Fitting a nanobody to a BrnT family toxin

How does a binder cover a surface where oily side chains lie among charges and exposed backbone? Burying the oily groups is favorable, but each polar group that loses its water needs a new partner. This site on a BrnT family toxin from Moraxella poses that problem to a nanobody.

Target sequence: MPTFQIYGVTFHWRDDKWYATYDRRNIEIEEAVSVFEDPYRMTDIDNRFDYDEMRMITVGLSNKSRLLTVAWVEIDEQNIKIITAFKAGHNQTEGYYAYRQI

Starting nanobody: QVQLVESGGGMVQPGGSLRLSCAASGFTLLYFDMSWVRRAPGKGPEWVSVIRGFGGTTSYADSVEGRFTISRDNAKNTLYLQMNSLKPEDTALYYCARLGGVKTPGEFAYWGQGTQVTVSS

The two are predicted to dock like this:
């Protein structure tokens, strides 16, 4: 069962779902996870209408220097499941490059 | 429901130490950037320190670097500020804050009520 670990957090994903859309997205799971190594990454609660579970997003530069949005959920303490990843949208890109004060 | 509750403030003489605590509920601290901010009498808010989500990279304002240490205990879902070598100019109401996400970068999304630190002889 594929997993990856950074900073004591274990990342899980559905390998069958990830591979099924790979050709269109051209984003490997390793690249999506690399976003969490970006010191300037930004994490927030995904506040779109999703009543099934609380979803999170993390926006950051990948190991291929692409700005990605990674959607994920917490499974339990220090275990997260990556749902999907895609190139960051316009507003997310603007938010990422805004200088962090404080 | 997101709540942040600061504690550990008090009166201390110059050169003293205090440890502030911030108990978080309604969210997992590990995943978010967290900050300490202070407001001295008659002054606006001043950023003190931040600890990044996940990897826990820390940074400090020049005025406190070397004297203050931000940390967290993920098991207790609690943020800390260890303050050493306190000076009268450190007197302020200290707040724990969760930084804003992608839509409001660098802004504070949630604040606690604050805990007062008074440094005087």
């Amino acid at each position: 069962m594929p997993t990856f670990q950074i900073y004591g957090v274990t990342f899980h994903w559905r390998d069958d779902k990830w591979y099924a859309t790979y050709d269109r997205r051209n984003i490997e799971i390793e690249e999506a996870v690399s976003v969490f190594e970006d010191p300037y990454r930004m994490t927030d609660i995904d506040n779109r209408f999703d009543y099934d579970e609380m979803r999170m997003i993390t926006v950051g530069l990948s190991n291929k220097s692409r700005l990605l949005t990674v959607a994920w959920v917490e499974i339990d303490e220090q275990n997260i499941k990556i749902i999907t990843a895609f190139k960051a949208g316009h507003n997310q890109t603007e938010g990422y490059y805004a200088y962090r004060q404080i | 429901q997101v709540q942040l509750v600061e504690s550990g403030g008090g009166m201390v003489q110059p050169g003293g130490s205090l440890r502030l605590s911030c108990a978080a509920s309604g969210f997992t601290l590990l995943y978010f950037d967290m900050s300490w901010v202070r407001r001295a009498p008659g002054k606006g808010p001043e950023w003190v320190s931040v600890i990044r989500g996940f990897g826990g990279t820390t940074s400090y304002a020049d005025s406190v670097e070397g004297r203050f240490t931000i940390s967290r205990d993920n098991a207790k879902n609690t943020l800390y500020l260890q303050m050493n070598s306190l000076k009268p100019e450190d007197t302020a109401l200290y707040y724990c804050a969760r930084l804003g996400g992608v839509k409001t970068p660098g802004e504070f999304a949630y604040w606690g009520q604050g805990t007062q630190v008074t440094v005087s002889s």

Every structure and binding outcome here is computed, not measured. Numbering runs sequentially along each chain, without an antibody scheme. Each trial mutates the current lead, the best design so far.

Trial 1. What does V102P do in the binder's CDR3?

Result: Predicted affinity is about unchanged, and the mutation is dropped. Valine rests against target M42, V59 and Q92. Proline, also compact and nonpolar, keeps the first two, which may suffice even though binder P105 loses target M42.

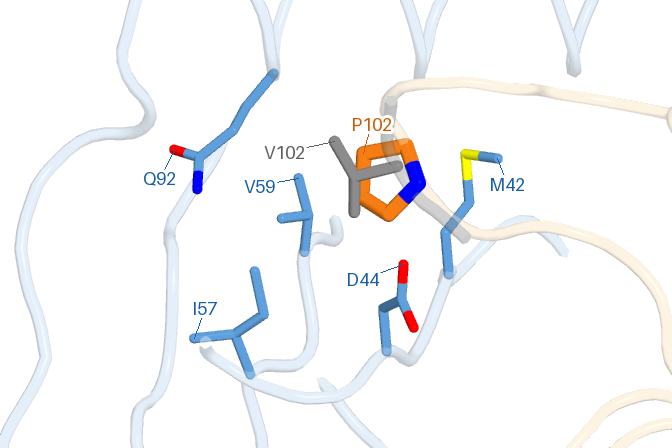
V102P, with the old side chain gray, the new one orange, and target residues including M42, V59 and Q92 blue. In every panel, a dashed line is a polar contact in that particular model; only those that persist from model to model count as bonds in the text.

Trial 2. What follows from D33N in CDR1 with K103T in CDR3?

Result: Predicted affinity increases, and both mutations are kept. The old side chains only graze target R41 and N47, whereas N33 meets target M42 and T103 meets target I57. CDR3 also gains backbone hydrogen bonds to target D44 and Y99. Neutral residues seem to fit better, but neither can be credited alone.

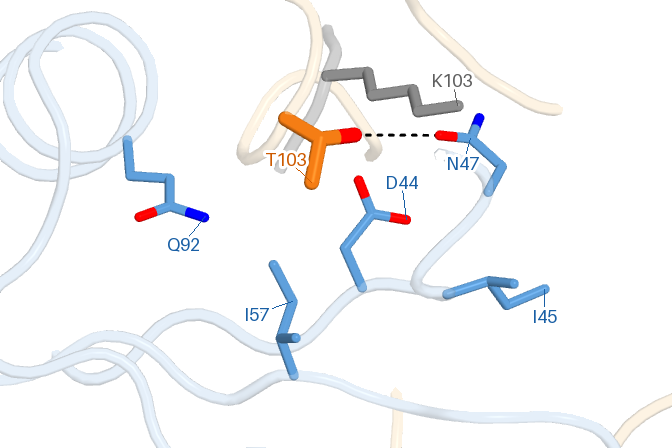
K103T near target D44, N47 and I57, with the old binder laid onto the new pose.

Trial 3. How does CDR3 respond to G100T?

Result: Predicted affinity increases, giving a new lead. Glycine's backbone hydrogen bond to target Y99 gives way to threonine packing against target D44, while binder G101 and V102 lose their backbone bonds to D44. Added packing or a stiffer loop may outweigh those losses.

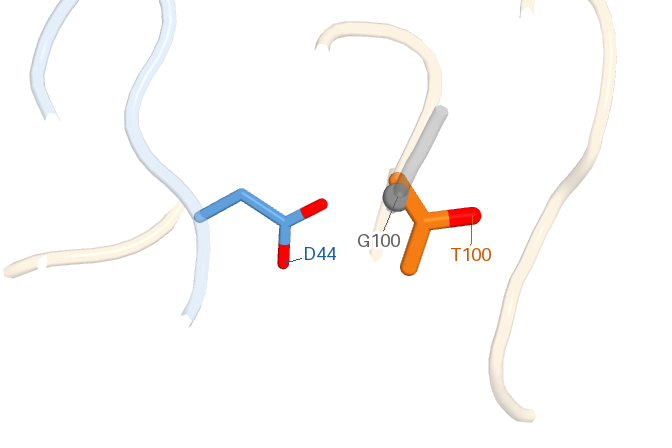
G100T beside target D44.

Trial 4. What happens with V50L in CDR2?

Result: Predicted affinity holds roughly steady, so valine stays. Valine sits against target I102, which the longer leucine only brushes, while binder F54 gains a backbone hydrogen bond to target R41. The extra carbon brings no evident benefit.

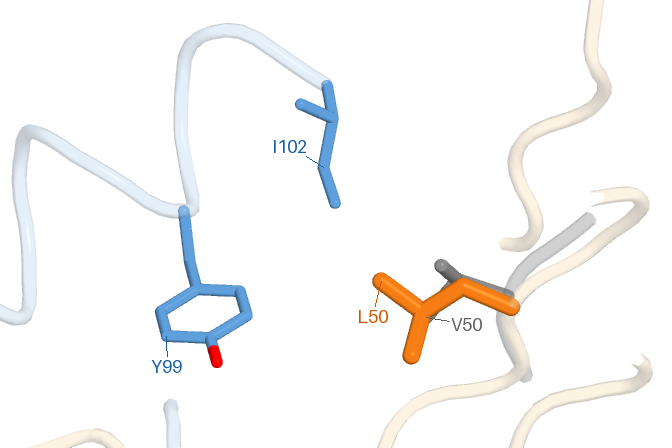
V50L near target Y99 and I102.

Trial 5. What does V102P do in the current lead's CDR3?

Result: This time predicted affinity decreases, and valine remains. Proline keeps target M42 and V59 and gains a backbone bond to G95, but gives up I57 and Q92. Binder N33 and T103 also lose hydrogen bonds. Proline's constrained backbone may suit the remodelled loop less than the original.

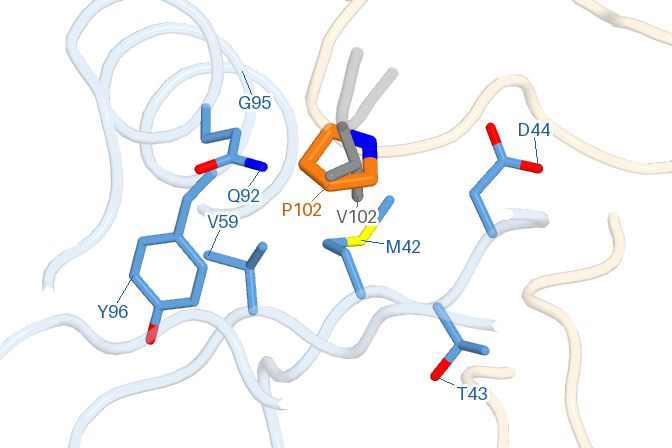
V102P among target M42, V59, Q92 and G95.

Trial 6. What comes of G56W in CDR2 with T100K in CDR3?

Result: The pair decreases predicted affinity and is discarded. G56 skims target R41, and tryptophan finds no lasting partner. K100 trades packing on target D44 for a backbone bond to target Y99, as glycine had. That suggests threonine's packing matters, although tryptophan may share the blame.

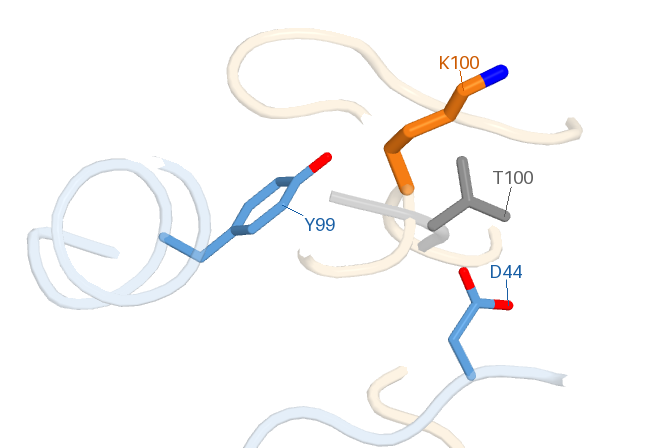
T100K with target D44 and Y99.

Trial 7. How do T28S in CDR1 and F54Y in CDR2 fare?

Result: Predicted affinity decreases sharply, and neither is kept. T28 only brushes target E74, but F54 nestles among target Y7, V9, F11, F36, T43 and W72. Burying a hydroxyl in this largely nonpolar pocket could be costly. However, the variant cannot be placed reliably, and neither mutation is tested alone.

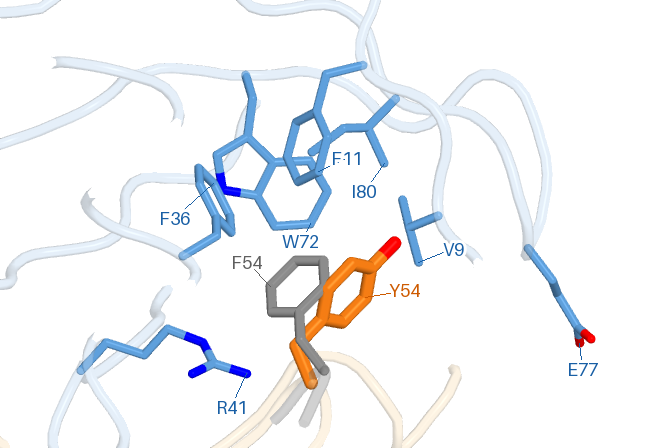
F54Y with target V9, F11, F36 and W72.

Trial 8. What if CDR2 takes G53Y and G56Q?

Result: There is a large decrease in predicted affinity, and both glycines stay. G53 hydrogen-bonds through its backbone to target R41, which G56 merely grazes. With no dependable model of the new complex, crowding or a distorted turn is only a plausible explanation.

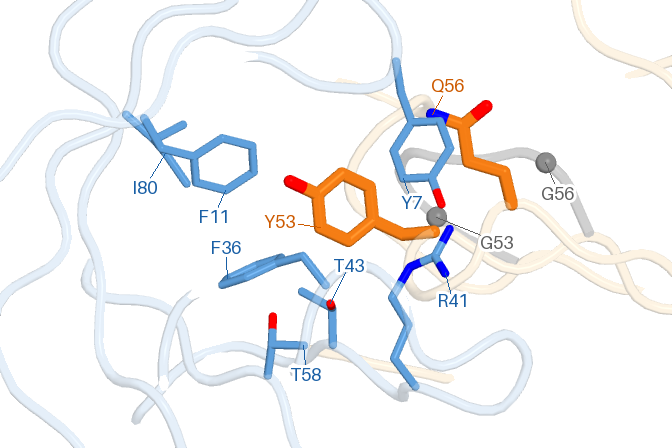
G53Y and G56Q laid onto the earlier design's pose, near target F36, R41 and T43.

Trial 9. What is the effect of V50W in CDR2 with R98Y in CDR3?

Result: Predicted affinity hardly moves, and the current lead stands. W50 exchanges target I102 for M42 and Y99. Where R98 scarcely reaches target I45, tyrosine packs against and hydrogen-bonds to both D44 and I45. The contacts do not explain why this richer interface yields no gain.

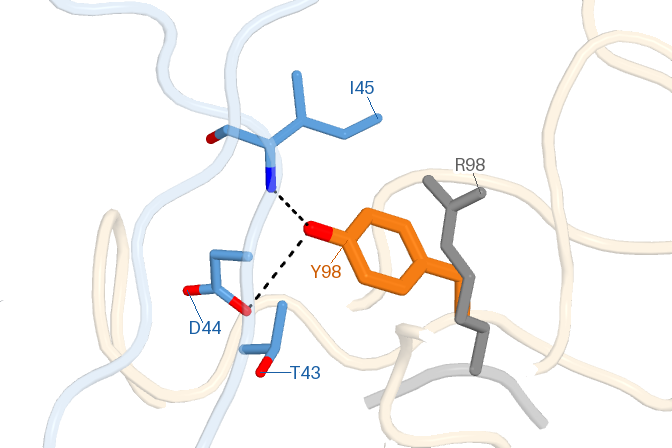
R98Y beside target T43, D44 and I45.

Trial 10. What do Y31R in CDR1 and V102A in CDR3 do together?

Result: They decrease predicted affinity and are set aside. R31 keeps target W72 and forms a salt bridge with E74, but loses tyrosine's packing against E74 and I80. Alanine retains target M42 while losing I57, V59 and Q92. Thinner packing at either position may outweigh the new charge pair.

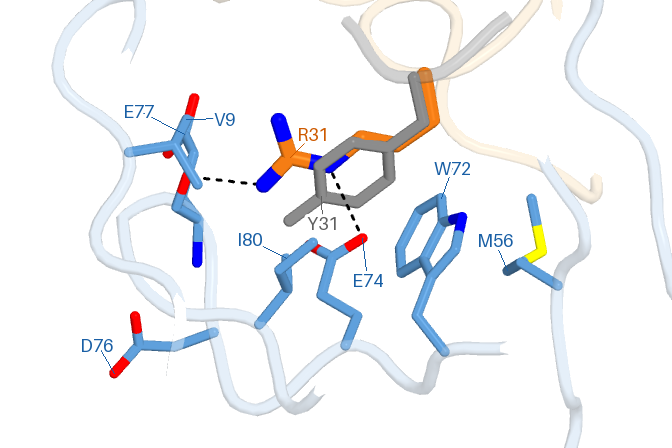
Y31R among target W72, E74, E77 and I80.

Trial 11. What happens when N33D and T103K restore the starting residues in CDR1 and CDR3?

Result: Predicted affinity decreases, so the neutral pair remains. N33 bonds to the backbone of target R41 and touches M42, whereas aspartate turns to target Y99. T103 bonds to target D44 and touches I57, whereas lysine has no stable contact. This agrees with trial 2, again without separating the positions.

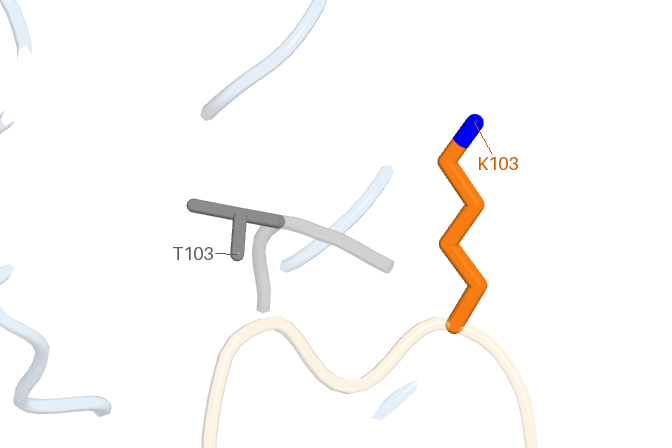
T103K, with the old binder laid onto the new pose and no target residue close enough to draw.

Trial 12. How does the design take R52Y in CDR2 with R98N in CDR3?

Result: Predicted affinity decreases, and both are rejected. Y52 lies against target P39, Y40 and Y99 but lacks arginine's hydrogen bond to the P39 backbone. N98 loses a faint contact with target I45. The missing bond is a possible cause, though the pairing leaves this open.

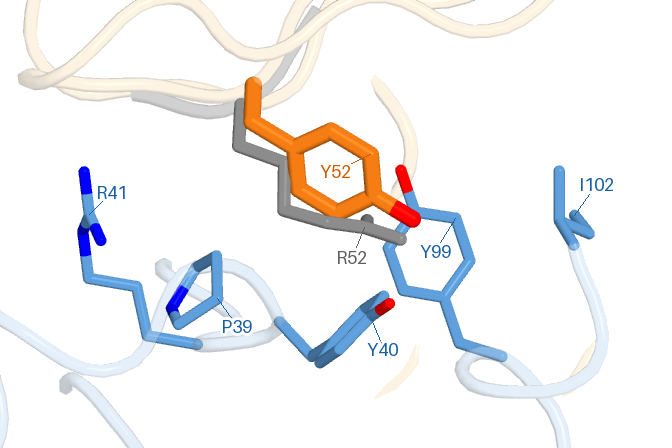
R52Y near target P39, Y40 and Y99.

Trial 13. What does T57E change in CDR2?

Result: Predicted affinity increases, and E57 joins the current lead. Glutamate preserves threonine's contact with target P39 and adds a salt bridge to target R41. Pairing that charge without sacrificing packing probably explains the gain.

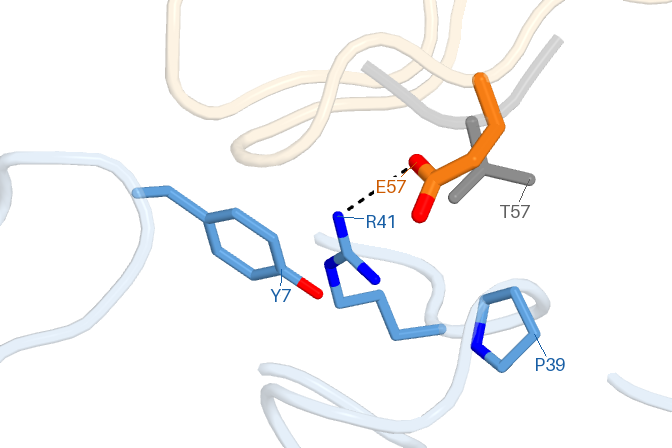
T57E with target Y7, P39 and R41.

Trial 14. What does G53L do on its own in CDR2?

Result: Predicted affinity decreases steeply, so glycine is retained. Leucine keeps the backbone bond to target R41 and adds packing against R41 and T43, yet binder Y31 loses contacts with target T43, Q78 and I80. Bulk here apparently disturbs the neighboring loop, which could also account for trial 8.

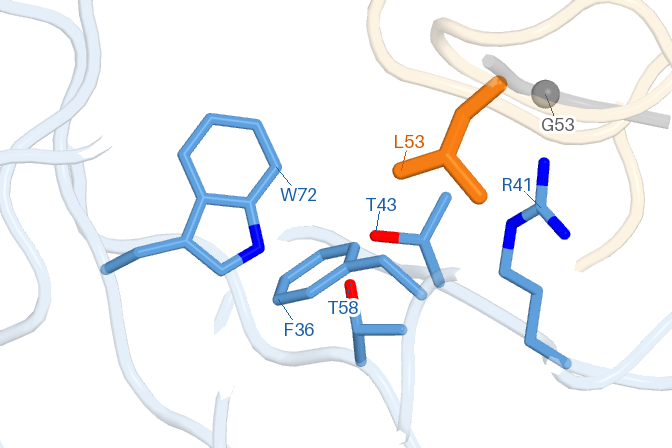
G53L among target F36, R41, T43 and W72.

Trial 15. What follows from R98M and E107G, both in CDR3?

Result: Predicted affinity increases greatly, and both are carried forward. Methionine, like arginine, only skims target D44. E107 hardly reaches target Y99, whereas G107 hydrogen-bonds to it through the backbone. Binder R52 also shifts its bonding from the backbone of target P39 to that of Y40 and R41. Shedding loosely engaged charges may let CDR3 settle, but each mutation's share is unknown.

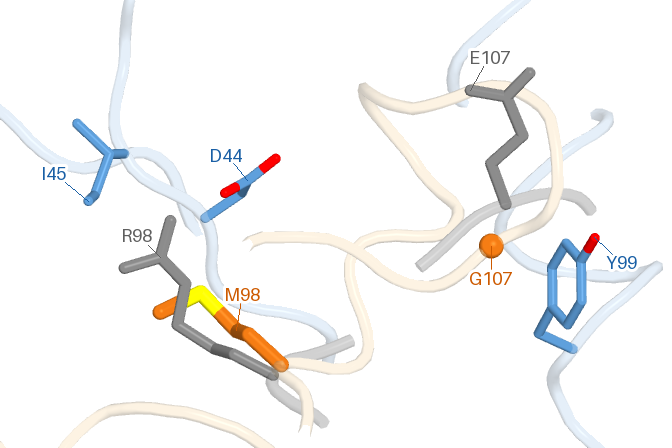
R98M and E107G with target D44, I45 and Y99.

Trial 16. How does G101S in CDR3 fare?

Result: It decreases predicted affinity and is not adopted. Both residues lightly touch target M42, G95 and Y99, so local contacts offer no explanation. Binder R52 loses its bonds to target Y40 and R41, and binder V102 loses target Y96, suggesting an indirect shift.

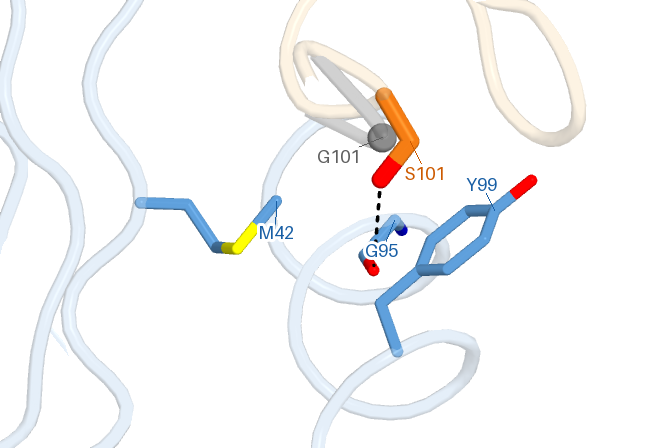
G101S near target M42, G95 and Y99.

The best design comes from trial 15 and carries D33N, T57E, R98M, G100T, K103T and E107G. Its interface is confidently modelled, and its predicted affinity is far above the starting design's.

Final nanobody: QVQLVESGGGMVQPGGSLRLSCAASGFTLLYFNMSWVRRAPGKGPEWVSVIRGFGGETSYADSVEGRFTISRDNAKNTLYLQMNSLKPEDTALYYCAMLTGVTTPGGFAYWGQGTQVTVSS

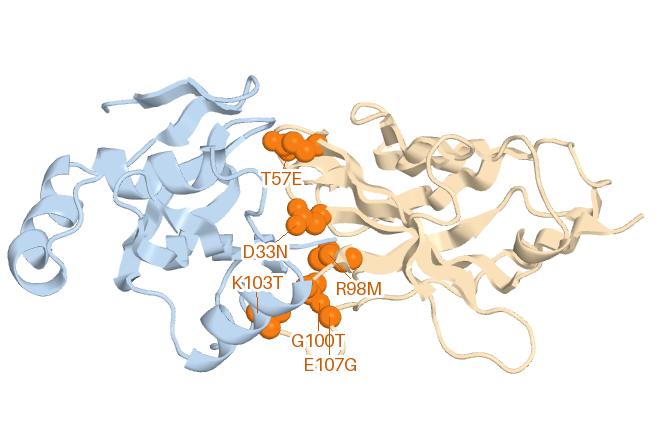
The final complex, with the target pale blue, the binder pale orange and side chains that differ from the start as orange spheres.

What does this target want from a binder? The predictions favor aromatic anchors: binder F54 in the pocket of target Y7, V9, F11, F36 and W72, and binder Y31 against target W72, E74 and I80. In CDR3 they favor compact, branched side chains, with V102 on target M42 and V59, T100 on target D44, and T103 on target D44 and I57.

Around that packing, they favor polar groups with definite partners. Binder E57 pairs with target R41, binder N33 and R52 bond to the target backbone there, and the backbone of binder G107 engages target Y99, in a design with uncharged M98.

The predictions argue against replacing binder glycines 53 and 101 and, less directly, against a hydroxyl on F54, reduced packing at binder positions 31 and 102, or CDR3 charges without a firm partner. Extra contacts appear worthwhile only when the aromatic anchors stay seated.